Side-chain swaps in a nanobody against a Rieske 2Fe-2S domain-containing protein

The target, a Rieske 2Fe-2S domain-containing protein: MAQWYRVASVGDVGEGAAIAVKAGFAQIALYKSSGQFYAIDGVCAHKGGPMGEGFVQDGCATCPWHGWQYDLQTGACATTPGVKLKSYAVKVEGNEVFVEV

The starting nanobody, numbered sequentially along its chain: QVQLVESGGGLVQPGGSLRLSCAASGFILKEDHTSWVRQAPGEGFEWVSSIGPDNKTYDGDSAKGRFTTSRDDAKNTLYLQMSNLQPEDTGVYYCATTDRWSGDRWRTSWGQGTQVTVSS

Computed backbone of the complex, before any changes:
Amino acid sequence: MAQWYRVASVGDVGEGAAIAVKAGFAQIALYKSSGQFYAIDGVCAHKGGPMGEGFVQDGCATCPWHGWQYDLQTGACATTPGVKLKSYAVKVEGNEVFVEV
Amino acid sequence: QVQLVESGGGLVQPGGSLRLSCAASGFILKEDHTSWVRQAPGEGFEWVSSIGPDNKTYDGDSAKGRFTTSRDDAKNTLYLQMSNLQPEDTGVYYCATTDRWSGDRWRTSWGQGTQVTVSS
Repeated sequence: MAQWYRVASVGDVGEGAAIAVKAGFAQIALYKSSGQFYAIDGVCAHKGGPMGEGFVQDGCATCPWHGWQYDLQTGACATTPGVKLKSYAVKVEGNEVFVEV
Repeated sequence: QVQLVESGGGLVQPGGSLRLSCAASGFILKEDHTSWVRQAPGEGFEWVSSIGPDNKTYDGDSAKGRFTTSRDDAKNTLYLQMSNLQPEDTGVYYCATTDRWSGDRWRTSWGQGTQVTVSS
């Protein structure tokens, strides 16, 4: 059954930045880009790099280890087509950010 | 206490060269994934290059053919040798290292950055 988890306050993530959060058992990278929040799988498909320690580059989630890039909305890998990280729904209620897992 | 200190930035003419250094303390550089990341004025971050525990270097598109990343393990220092610099390379250059903080959590430590300006 899908559930909403409170993972952050709105001010915890700056524009173009990422943080690592957990929702249940899911390890998630939470991004802020153009005033909106996005959530994708926290583990890079390349060699397991920590996506939540990366940032937004050219509108993509960017892994800090080897620069692999993923679409913020869909999780589709721009660096290697056919690779995809799971994306998660995000909502903001008041000052709190929630992710559905 | 983890600390990273960048140096070697400055003003250079187009086509010029600079060597950036990143002195690390409080951890062993060769055991971590360390990256050069830059930020041009008014822009977001751009991943430039990385070196990790496997001693392999990985280069972003902007660095290929022009920049070389190396590490001196005895001095615990990372270098970025930049050549054929162009105005588009202007920005603050940071080194950043990612290490295991606790359990399955990661932490990134950033230096203060060093300014590179490419202008006539």

All structures and outcomes here are model predictions, and none was measured in an experiment.

The first variant combined S35K in CDR1 with D104G in CDR3, and the predicted effect was strongly negative. In the parent, S35 hydrogen-bonded to the backbone of target P64, while D104 formed a salt bridge with target K22 and a hydrogen bond with target Q27. The variant could not be docked with confidence. A long lysine may not fit where serine did, and glycine offers no charge, but either swap could have been responsible.

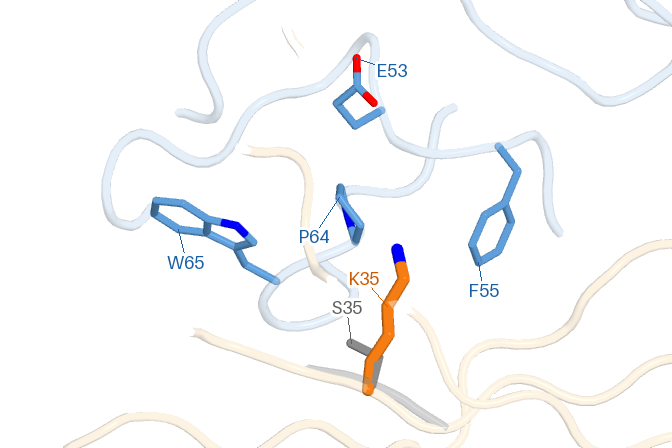
S35K near target E53, F55, P64 and W65, with the variant laid onto the parent's pose, the old side chain gray, the new one orange and target residues blue. The close-ups each come from a single predicted structure, whose polar contacts are dashed; the text goes by what most predictions agree on, which may be fewer bonds.

D104E with R107L, both in CDR3, also came out far behind in the prediction, with no reliable binding mode. Glutamate kept the charge that had paired with target K22 but carried it one carbon farther out. Leucine removed an arginine that only grazed target E53. Keeping an acid at 104 was therefore not enough in this combination.

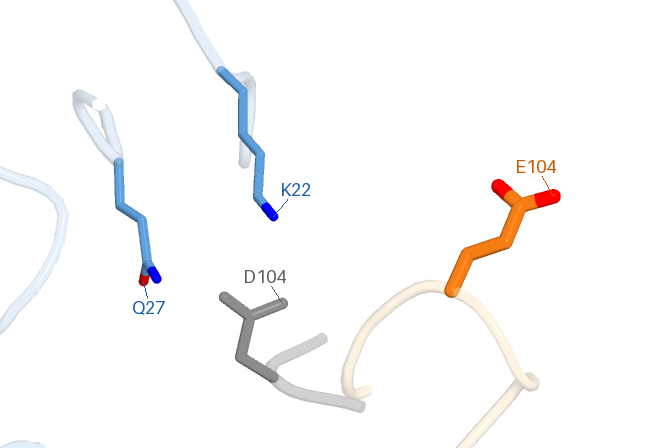
D104E beside target K22 and Q27, with the variant superimposed on the parent's pose.

T98Y, in CDR3, was predicted to improve binding greatly. Threonine had rested against target E53 alone, whereas tyrosine kept that contact and reached target P64 and W65. Aromatic rings sit well against proline and tryptophan, and the added packing probably outweighed the loss of a backbone hydrogen bond from binder T108 to E53. This variant became the parent.

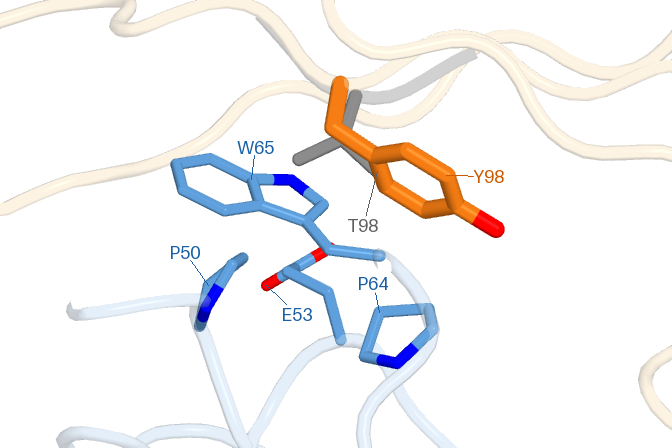
T98Y among target P50, E53, P64 and W65.

Y58K, in CDR2, ranked far lower. The parent's tyrosine lay against target H46 and H66, and lysine retained only H66. A flexible, charged chain is probably a poor substitute for a flat ring against histidine.

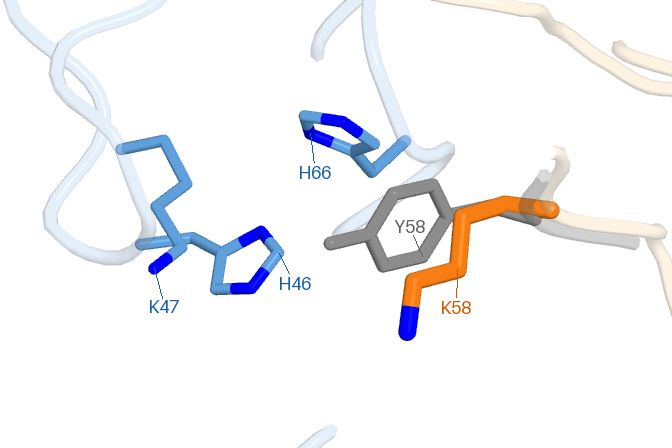
Y58K with target H46, K47 and H66.

Pairing D104I with T108Y in CDR3 was predicted to impair binding severely, and left the complex poorly defined. Isoleucine could not replace the salt bridge to target K22 or the hydrogen bond to target Q27. Tyrosine put a bulky ring where a short threonine had hydrogen-bonded to target E53. Their separate costs remained unknown.

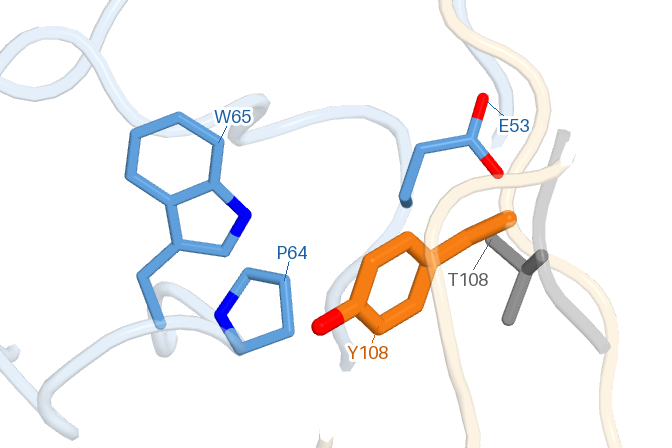
T108Y alongside target E53, P64 and W65.

S35P underperformed badly in silico. Proline removed the hydroxyl that had bonded to the backbone of target P64, and no dependable pose emerged. It also lacks a backbone NH and tends to disrupt strands, so the damage may have involved the nanobody's own fold as well as the contact.

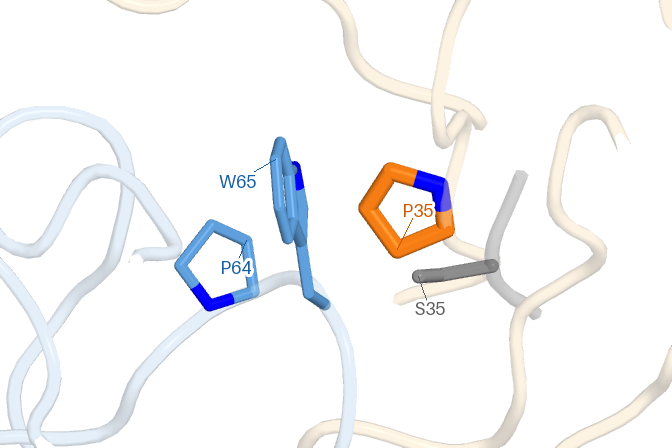
S35P next to target P64 and W65.

For Y58D the predicted effect was negative, though less so than for lysine. Aspartate still touched target H66 but no longer reached H46. With either charge falling short at binder position 58, loss of the ring seemed the likelier common cause.

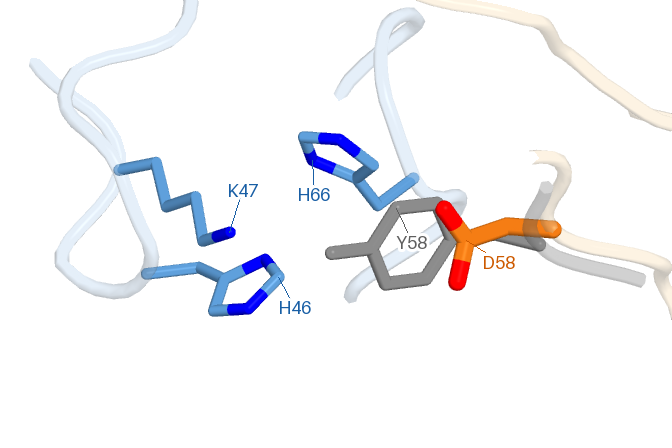
Y58D shown with target H46, K47 and H66.

Y58W ranked about level with the parent, which was kept. Tryptophan lay against target H66, and binder H33 gained packing and a hydrogen bond with that same histidine. Contact with target H46 disappeared here too, so it was apparently dispensable when an aromatic ring remained against H66, perhaps with help from H33.

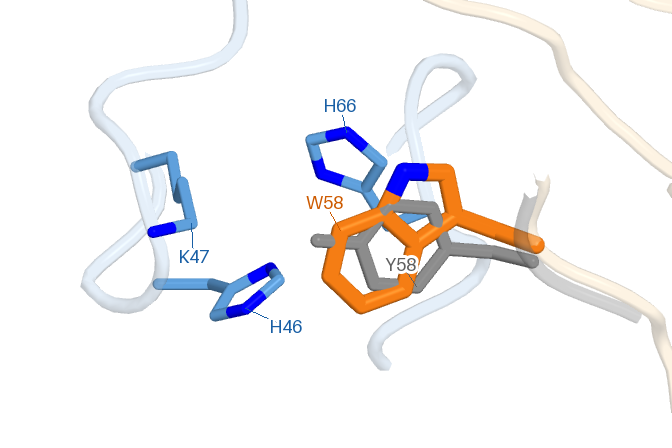
Y58W in the vicinity of target H46, K47 and H66.

S35F together with T108H came out well behind in the prediction and could not be placed reliably on the target. Both swaps put rings in place of small hydroxyl side chains, which had bonded to the backbone of target P64 and to target E53, respectively. Crowding is plausible at either site.

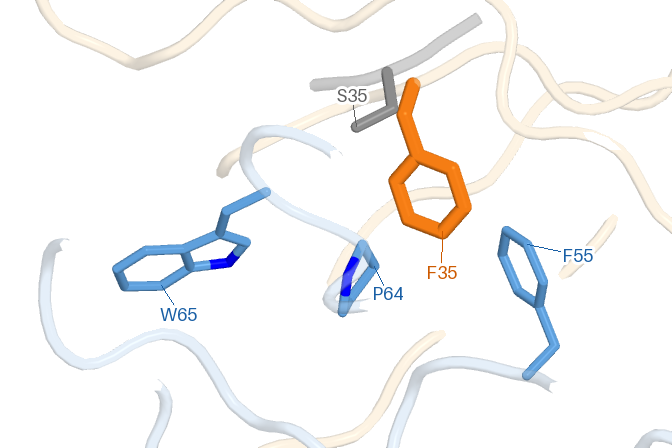
S35F near target F55, P64 and W65.

The predicted effect of Y98I with T108Y was strongly negative, again without a trustworthy pose. Isoleucine is hydrophobic but lacks the broad face that tyrosine had spread across target E53, P64 and W65. Adding a ring at binder position 108, in place of the threonine bonded to E53, did not make up for it and may have done harm itself.

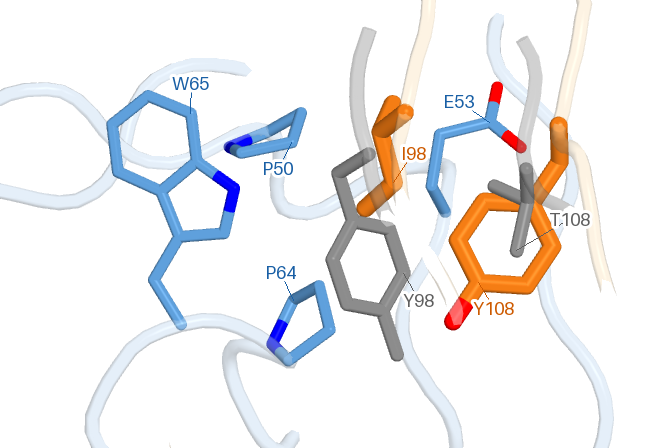
Y98I and T108Y with target P50, E53, P64 and W65.

A variant carrying S50D in CDR2 and Y98S ranked far below the parent, and its docking was uncertain. Binder S50 had hydrogen-bonded to the backbone of target W65, where a charged aspartate might be hard to accommodate. Serine at 98 gave up the ring that had covered target E53, P64 and W65. Either change could account for the drop.

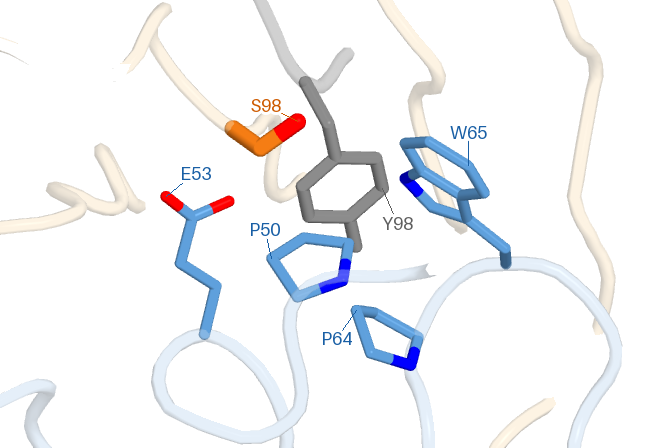
Y98S beside target P50, E53, P64 and W65.

D54S, in CDR2, underperformed in silico. Aspartate had only brushed target K47, and serine made no consistent contact with the target. A longer-range attraction to the lysine or an effect on loop shape is possible, but such slight contact does not explain the result.

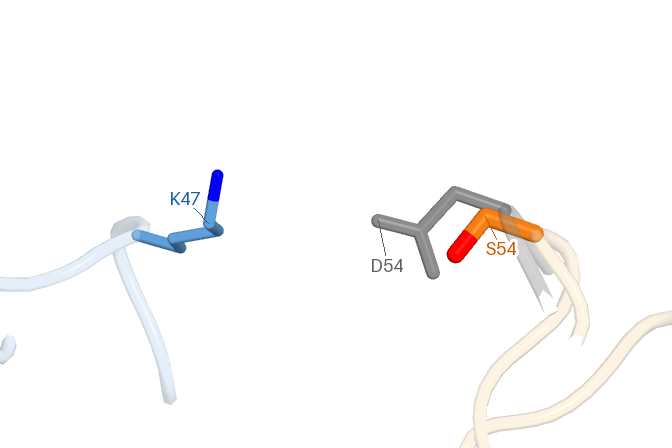
D54S and target K47.

Y98H was predicted to impair binding. Histidine still lay against target P64 and W65 but lost target E53. Since threonine had touched only E53, the advantage of tyrosine probably came from being large enough to span both parts of this surface.

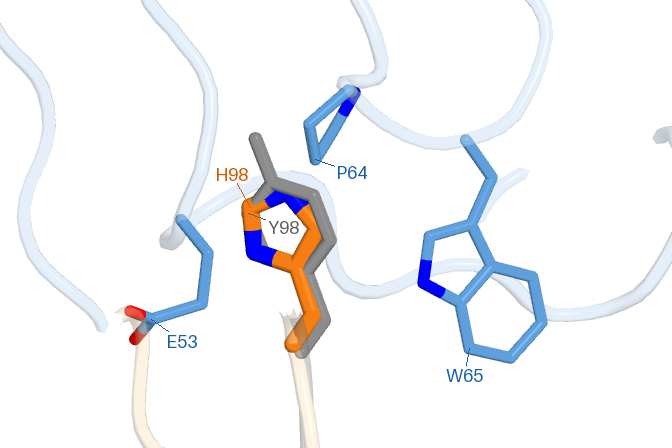
Y98H against target E53, P64 and W65.

H33V in CDR1 with W106V in CDR3 fell far behind in the prediction. Valine at 33 still touched target W65, as histidine had. Valine at 106 kept target P50 and E53 but lost the tryptophan's contact with W65, and binder D104 stopped packing against target Q27. Thinner coverage of W65 is a reasonable explanation, although neither swap was tried alone.

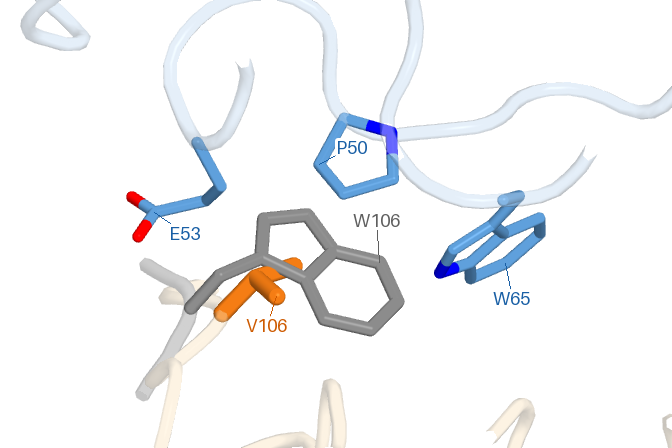
W106V with target P50, E53 and W65.

Y58R plus D104S ranked much lower, with no convincing arrangement of the two proteins. Arginine replaced the ring that had lain against target H46 and H66, and serine removed the charge paired with target K22. This fitted the earlier results for charged residues at binder position 58, but the swap at 104 may have contributed as much.

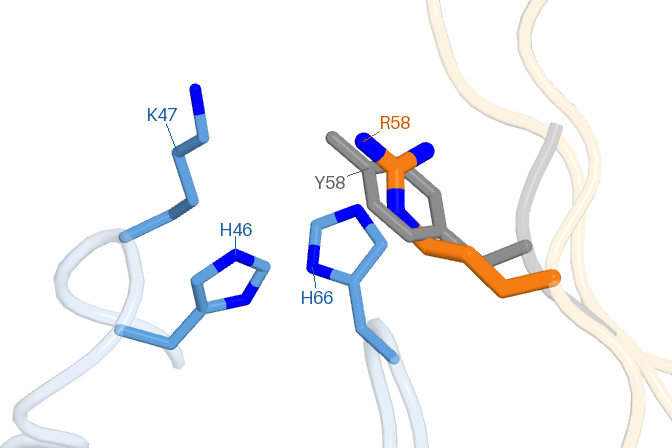
Y58R near target H46, K47 and H66.

S50R on its own was predicted to impair binding heavily, and the model settled on no secure pose. Serine had been close enough to bond to the backbone of target W65, so there was probably too little room for a long, charged arginine.

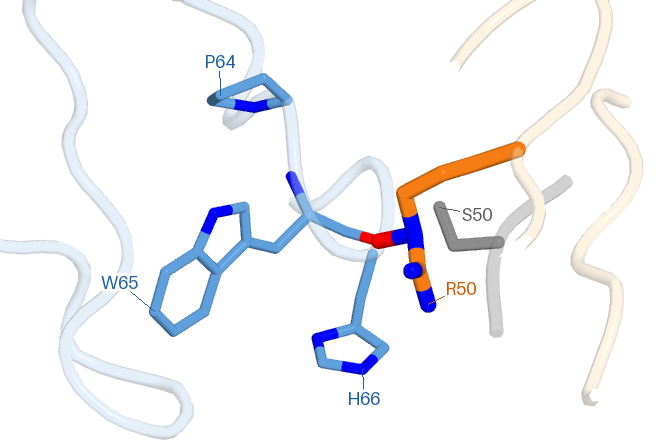
S50R alongside target P64, W65 and H66.

S50A with T108S outperformed the parent in silico and replaced it. Alanine gave up the hydrogen bond to target W65 and made only glancing contact there. Serine at 108 kept the hydrogen bond to target E53, restored the backbone bond and packed against that glutamate. Elsewhere, binder H33 gained packing and a hydrogen bond with target H66, and binder W47 bonded to the backbone of target P64 while S35 ceased to. Slightly smaller side chains may have let the surfaces settle together differently, though the gain cannot be assigned to one swap. The bonds from S35 and S50 were evidently not essential in this setting.

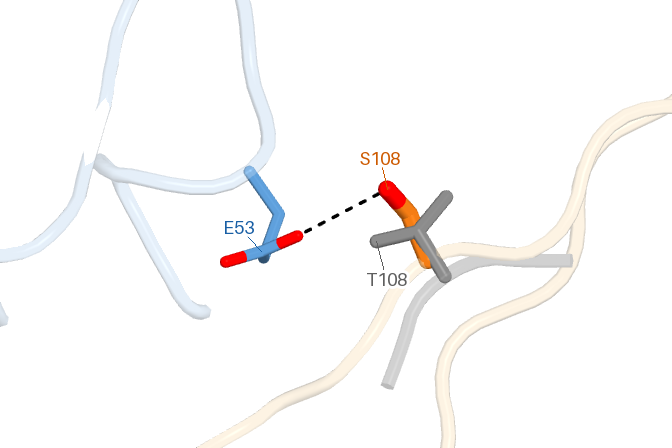
T108S beside target E53.

The best design overall carried T98Y, S50A and T108S. It ranked far above the starting nanobody, and its interface was predicted with confidence.

Its sequence: QVQLVESGGGLVQPGGSLRLSCAASGFILKEDHTSWVRQAPGEGFEWVSAIGPDNKTYDGDSAKGRFTTSRDDAKNTLYLQMSNLQPEDTGVYYCATYDRWSGDRWRSSWGQGTQVTVSS

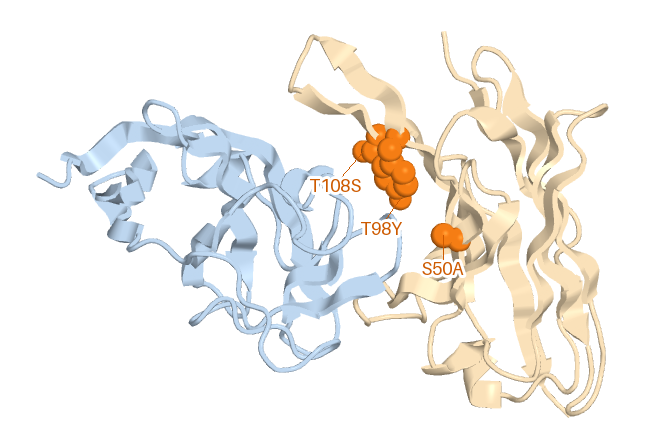
The whole final complex, with the target pale blue, the binder pale orange and the side chains that differ from the start as orange spheres.

For this target, the predictions favor aromatic coverage of the loop running through P64, W65 and H66. The clearest preference is for tyrosine at binder position 98, spanning target E53, P64 and W65. Position 58 is best kept aromatic against target H66, with tyrosine and tryptophan about equal. Binder W106, against target P50, E53 and W65, and binder H33, against W65 and H66, are worth retaining, although they were only changed together.

The binder's framework supplies another modelled patch, which no swap tested. V37, F45, W47 and W110 surround target F55, and E46 and W47 meet target Q57. W47 also reaches target P64, H66 and G67.

Around the rings, the predictions favor short side chains on the binder: serine at 35, alanine or serine at 50, and serine or threonine at 108 to bond with target E53. Aspartate is the safest choice at 104, opposite target K22 and Q27. Every variant that replaced it ranked far lower, though each carried a second swap. Aspartate was also preferred over serine at 54.

The predictions argue against proline at 35, arginine at 50, a charge at 58 and a smaller residue at 98. On the weaker evidence of paired swaps, they also disfavor bulky residues at 35 and 108.